# A nanobody against ribose 1,5-bisphosphokinase

The target is ribose 1,5-bisphosphokinase from Gammaproteobacteria, or possibly one domain of it.

Target sequence: MSKGYSFDVNGVVNAAPKADKPGQLYYVIGPSGAGKDSIISALREQFVEDLVVAHRYITRAADAGGENHVELSDDEFFIRYSRNMFAMSWQAHGMSYGIGQEVYQWMDAGLSVVVNGSRAYLDAARELFGERLVPVVVSVTP

Starting nanobody: QVQLVESGGGLVQAGGSLRLSCAASGSISSPSIMGWYRQAPGKQRELVAAISKSGLVVYADSVKGRFTLSRDNAKNTVYLQMNSLKPEDTAVYYCNVFGPPTYWGQGTQVTVSS

Here is the predicted structure of the unmutated complex.
Amino acid sequence: MSKGYSFDVNGVVNAAPKADKPGQLYYVIGPSGAGKDSIISALREQFVEDLVVAHRYITRAADAGGENHVELSDDEFFIRYSRNMFAMSWQAHGMSYGIGQEVYQWMDAGLSVVVNGSRAYLDAARELFGERLVPVVVSVTP
Amino acid sequence: QVQLVESGGGLVQAGGSLRLSCAASGSISSPSIMGWYRQAPGKQRELVAAISKSGLVVYADSVKGRFTLSRDNAKNTVYLQMNSLKPEDTAVYYCNVFGPPTYWGQGTQVTVSS
């Protein structure tokens, strides 16, 4: 299994193993919106340019502040899920979350992909992606 | 852990009926989506029917009007009534449950003889 990283967005970034492969999926666990830019900046310093951030499809009301967040109605989520349009999907806090199948195409093209994930779904994500999944734990200190 | 109990598959003559059921039990609460997919030899797995927690149902075009999907939310169970069966319906039928967590059944064989 790939070793994970830990990042403190307000402090010194811990020395983690450098990303040494293209086409990895960085599965980010941490507060929504609080650490995303810092995670992207840290990863881009390691990769230089071949990093993309995956959209989350969420059954959450509009204007929740998620820049890569695409709102879906419950019905639209249901239709996409039943038609196998998500690579990963989970439920949390009464809402449904999806990551689109496009992440496979991006990873196969050699792009590293950042996913804002759920801690509870991590084991399932590891089964899907194996050694291509790199967990990233993000924290915020005062 | 989650267990899916699939039942109702078997051998039936064309024009006949079968009723599949899938009950989700174990470490699962209030599945938001339940449904059936099928895979015939040499073909990709395809949607048969799926039902949301609120009762919205989608059907594959090939089964509309012949199959009816329903769910019992109190029992976390989904039922597929299959009428007017055709040899083309022969496949392994897989139960799927979304959230939390997501799970696939081991499959049950449906064989429709001409």

Residues are numbered sequentially along each chain, without an antibody numbering scheme. Every structure here is computed, and every outcome comes from comparing predicted interfaces, with nothing measured.

The starting binder sits against a target helix and its neighboring strands. Binder I33 in CDR1 packs against target F78 and Y81. In CDR2, A50, S52, L56 and V58 gather around F78, with L56 also reaching target D75. Framework Y37 hydrogen-bonds to the backbone of target S82, while framework L47 rests on S82 and R83. In CDR3, N96 hydrogen-bonds to target Y81, F98 lies against target F77, Y81, S89, W90 and S96, and P100 meets target Q91.

Each mutant is made from the best design so far, the incumbent. All edits are to the binder.

1. P100Q gives a firmer predicted hold than the starting design. Proline rested on target Q91, whereas glutamine packs against target A120 and Y121 and hydrogen-bonds to the A120 backbone. Binder N96 loses its bond to target Y81. A longer, more flexible residue plausibly lets CDR3 reach this second helix. The mutant becomes the incumbent.

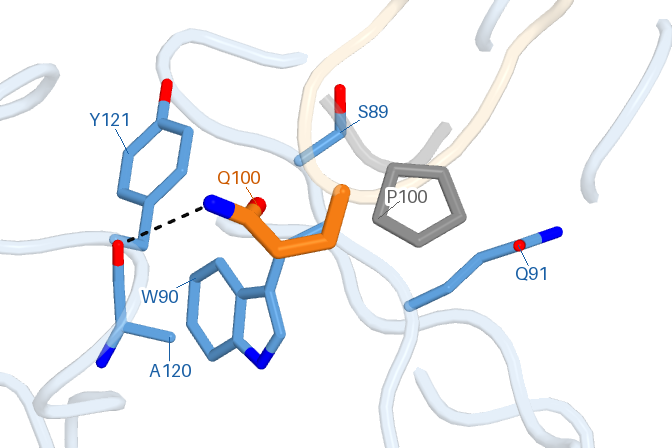
P100Q near target S89, W90, Q91, A120 and Y121, with the old side chain gray, the new one orange and target residues blue. These views use one predicted model apiece and draw its polar contacts as dashes; the discussion ignores those that don't recur across predictions.

2. I51S seems to leave predicted complex formation unaffected. Both residues only graze target F78 from CDR2, so little direct contact is at stake. Contacts gained elsewhere, including binder N96's bond to target Y81, bring no net benefit. I51 stays.

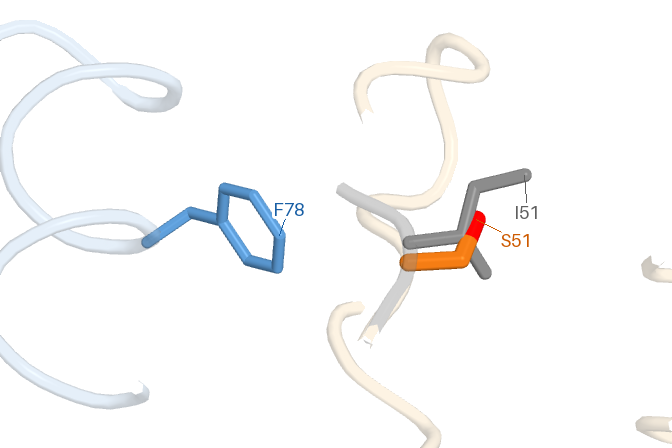
I51S beside target F78.

3. With I51V and S52G, the binder is expected to outbind the incumbent. Position 51 still grazes target F78, and glycine gives up serine's packing on that ring. Elsewhere, binder I33 gains target F77, Y37 bonds to the S82 backbone and L47 meets R83. A trimmer CDR2 may seat the binder better, though this mutant cannot separate the edits. Both carry forward.

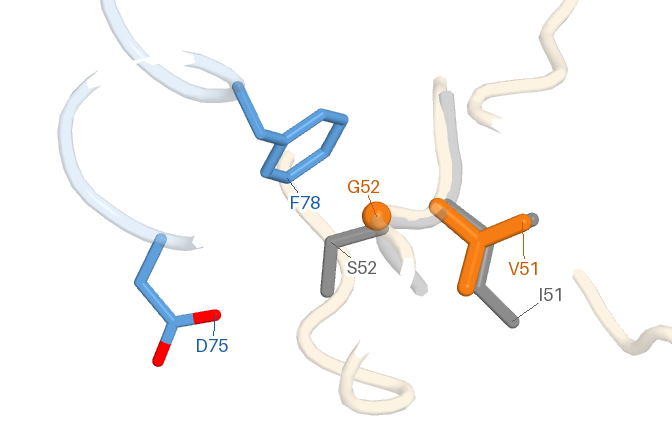
I51V and S52G near target D75 and F78.

4. V51L with S54G loosens the predicted hold. Leucine, like valine, hardly reaches target F78, while glycine removes the hydroxyl that lets CDR2's S54 hydrogen-bond to target D75. Binder Q100 gains target W90, but the I33, Y37 and L47 contacts just acquired disappear. Either the missing bond or a shifted loop could be responsible. Neither edit is kept.

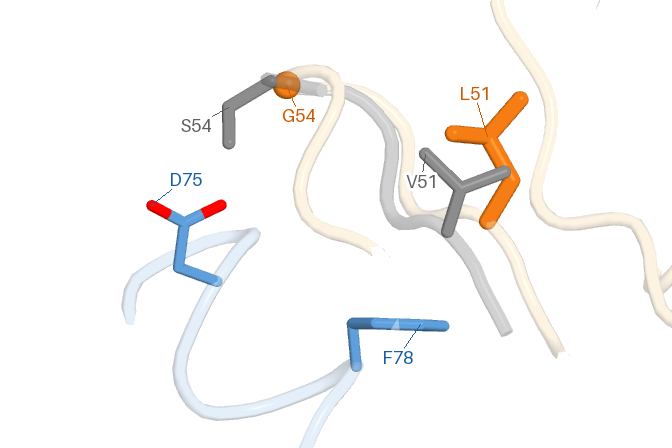
V51L and S54G near target D75 and F78.

5. I33P with P101I is predicted to favor complex formation. Position 33 keeps target F78 but gives up F77 and Y81. In CDR3, P101 had no consistent contact, whereas isoleucine packs on target Y121, a suitable aromatic partner for a hydrophobic side chain. Binder Q100 trades packing on target Q91 for a backbone-to-backbone hydrogen bond, and T102 replaces N96 in bonding to target Y81. A better-seated CDR3 may outweigh the losses, but neither edit is tested alone. This is the new incumbent.

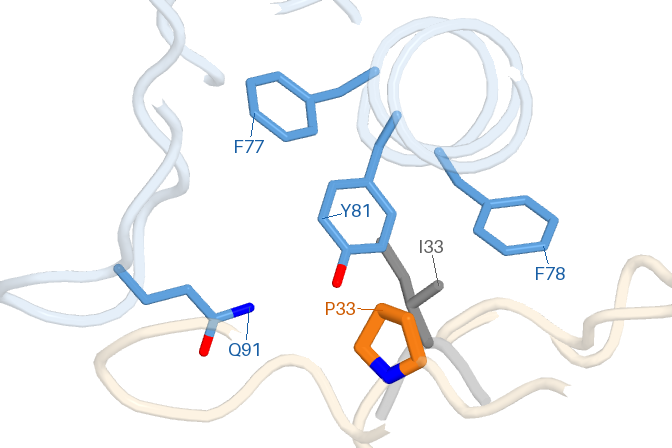
I33P near target F77, F78, Y81 and Q91.

6. With A50G and G52R, the binder is expected to underperform the incumbent by a wide margin. Removing alanine's methyl leaves position 50 scarcely touching target F78. Arginine packs on target F78 and D75 and forms a salt bridge with D75, but binder S54 and L56 lose that aspartate, and Y37 loses its bond to S82. The bulky newcomer may displace its neighbors, and the missing methyl may also matter. Both edits are dropped.

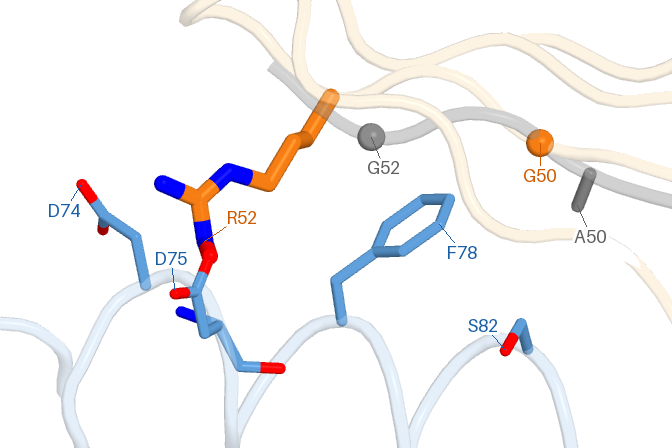
A50G and G52R near target D74, D75, F78 and S82.

7. S29G leaves the modelled hold neither firmer nor looser. This CDR1 serine only brushed target Q91, and glycine makes no lasting contact, although binder K53 picks up a hydrogen bond to Q91. The position appears peripheral, and S29 remains.

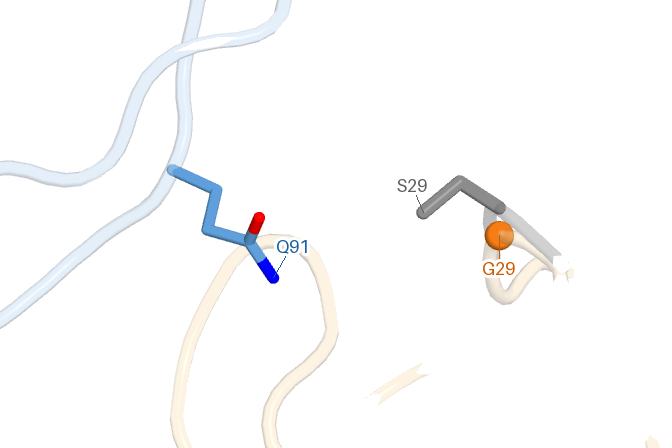
S29G beside target Q91.

8. Q100H seems to make little difference to predicted complex formation. Histidine loses the packing on target A120, and binder Y37 loses its bond to S82. The backbone bond to target Q91 survives, which is reasonable because it needs no particular side-chain group. Q100 stays.

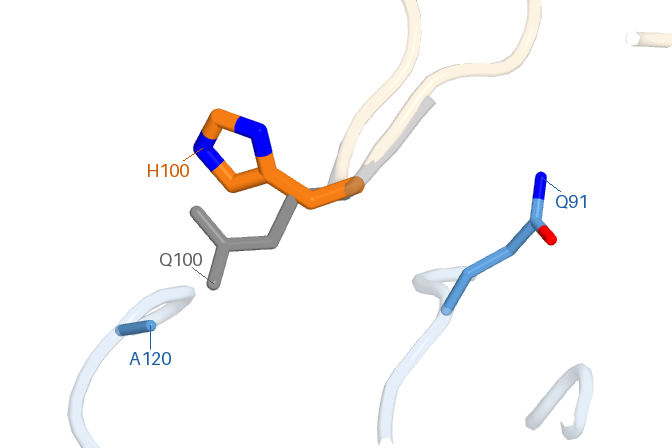
Q100H near target Q91 and A120.

9. With P33R and A50T, predicted binding falls far below the incumbent's. Both original residues pack against target F78, but the mutant cannot be placed reliably, so its contacts are unknown. Crowding is a plausible cause, since both side chains grow beside the same ring. The edits are discarded.

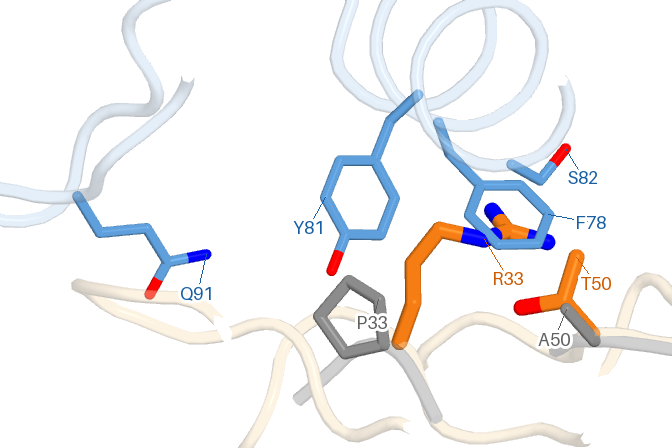
P33R and A50T, laid onto the earlier design's pose, near target F78, Y81, S82 and Q91.

10. G52S leaves the predicted grip about the same. Serine restores packing on target F78 where glycine barely reached, so either small residue seems to fit. This hints that the third mutant owed its gain more to I51V, although the surrounding sequence has since changed. G52 is retained.

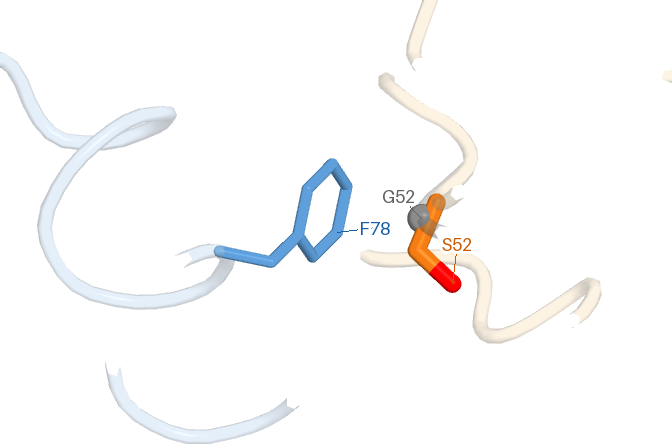
G52S beside target F78.

11. S54K neither favors nor disfavors the modelled complex. Serine's hydrogen bond to target D75 gives way to packing and a salt bridge with target D74. One polar link to this acidic patch apparently substitutes for another. The incumbent stands.

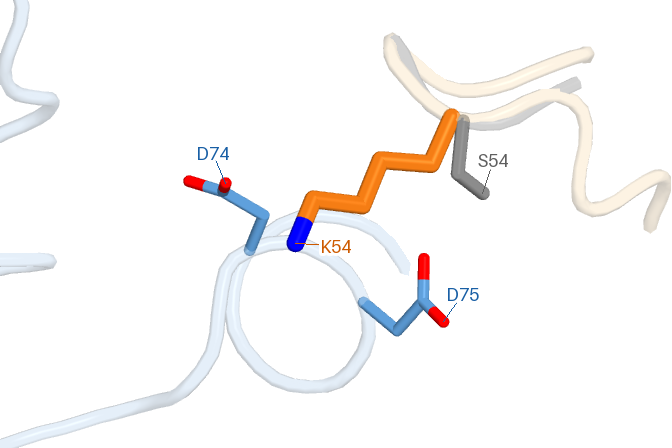
S54K near target D74 and D75.

12. With V58T and Y59L, the binder is expected to track the incumbent closely. In CDR2, threonine keeps valine's packing on target F78, adds I79 and hydrogen-bonds to R83. Position 59, which only skimmed R83, now bonds to it through the backbone. The backbone bond to target Q91 moves from binder Q100 to G99. The extra bonds may merely replace bonds to water, and neither edit is adopted.

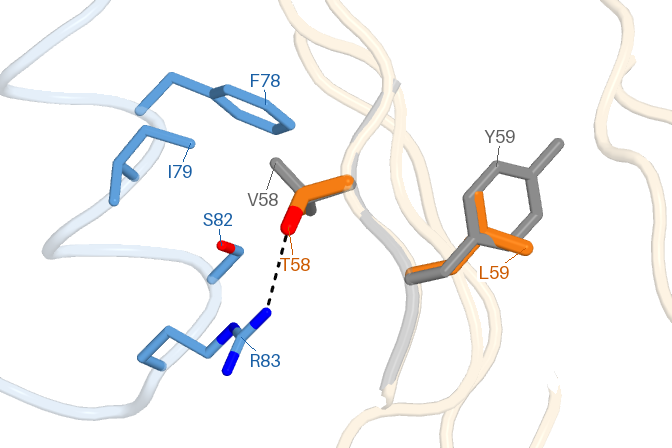
V58T and Y59L near target F78, I79, S82 and R83.

13. S29I with P33S leaves the computed hold essentially unchanged. Position 29 still just brushes target Q91, while serine at 33 keeps F78 and adds Y81. Binder S30 and N96 gain hydrogen bonds to target Q91 and Y81, respectively. The contacts do not explain why these additions bring no gain. The incumbent is kept.

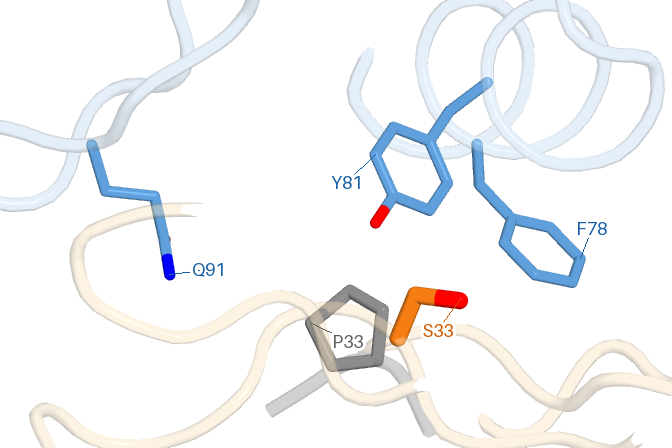
P33S near target F78, Y81 and Q91.

14. Q100T appears neutral for predicted complex formation. The shorter threonine only skims target W90, Q91, A120 and Y121. Binder G99 takes over the backbone bond to Q91, and F98 regains target S96, which may compensate. Glutamine seems dispensable in this version of CDR3, but it stays.

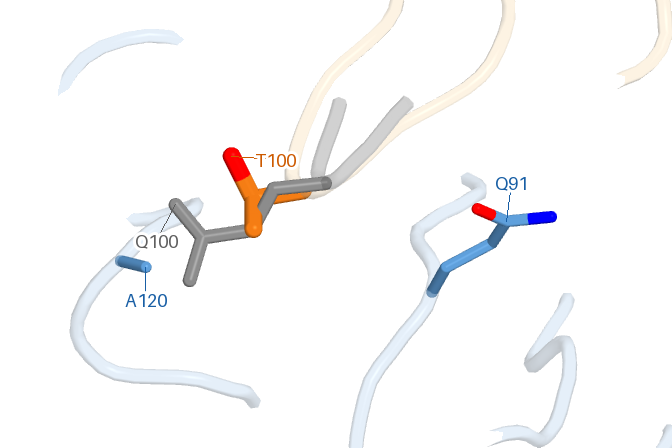
Q100T near target Q91 and A120.

15. With G52M and Y59F, the binder is predicted to fall far short of the incumbent. The original residues lightly touch target F78 and R83, respectively, and the mutant has no dependable placement. Methionine is the likelier cause, since the other bulky residue tried at 52 also accompanies a large drop, while position 59 tolerates leucine. Neither edit is isolated, and neither is kept.

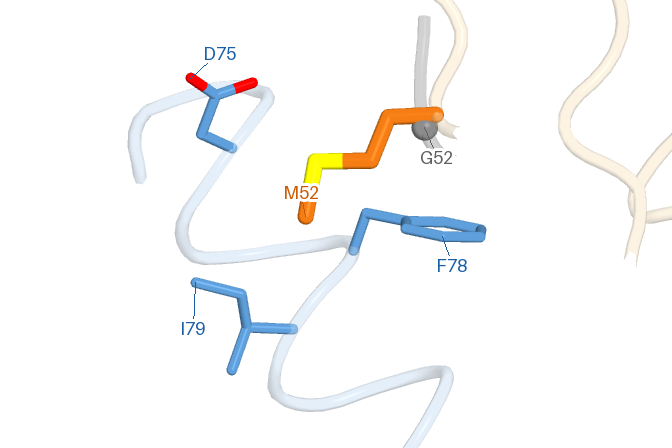
G52M near target D75, F78 and I79.

The best design is the fifth mutant, carrying I33P, I51V, S52G, P100Q and P101I. Its interface is confidently modelled, and its predicted binding is far better than the starting design's.

Final sequence: QVQLVESGGGLVQAGGSLRLSCAASGSISSPSPMGWYRQAPGKQRELVAAVGKSGLVVYADSVKGRFTLSRDNAKNTVYLQMNSLKPEDTAVYYCNVFGQITYWGQGTQVTVSS

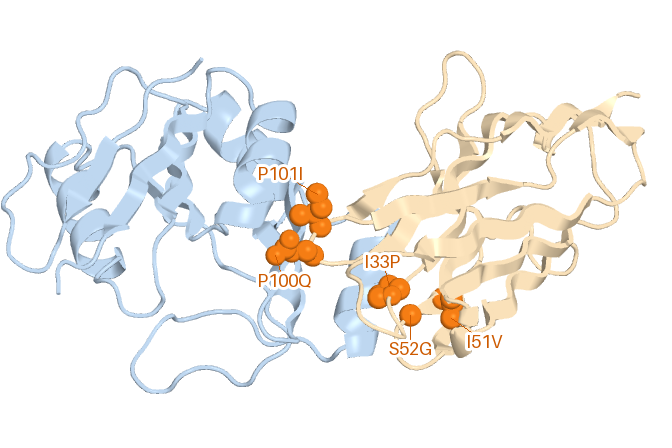
The final complex, with the target pale blue, the binder pale orange and side chains that differ from the start as orange spheres.

The predictions favor a close, largely nonpolar fit around target F78, supplied by binder P33, A50, L56 and V58, with glycine or serine at 52. Valine at 51 may help indirectly. Binder 54 is best kept as a polar partner for target D74 or D75, while framework Y37 and L47 hold target S82 and R83.

In CDR3, the favored arrangement has aromatic F98 against target F77, Y81 and the adjoining strand, a backbone bond to target Q91, hydrophobic I101 on target Y121 and T102 bonding to Y81. Glutamine improves on proline at 100, and histidine or threonine serves equally well in the final loop.

The predictions chiefly discourage crowding target F78 with bulk at 52 or with arginine at 33 alongside threonine at 50. They also caution against glycine at 50 or 54, though all these warnings come from paired edits.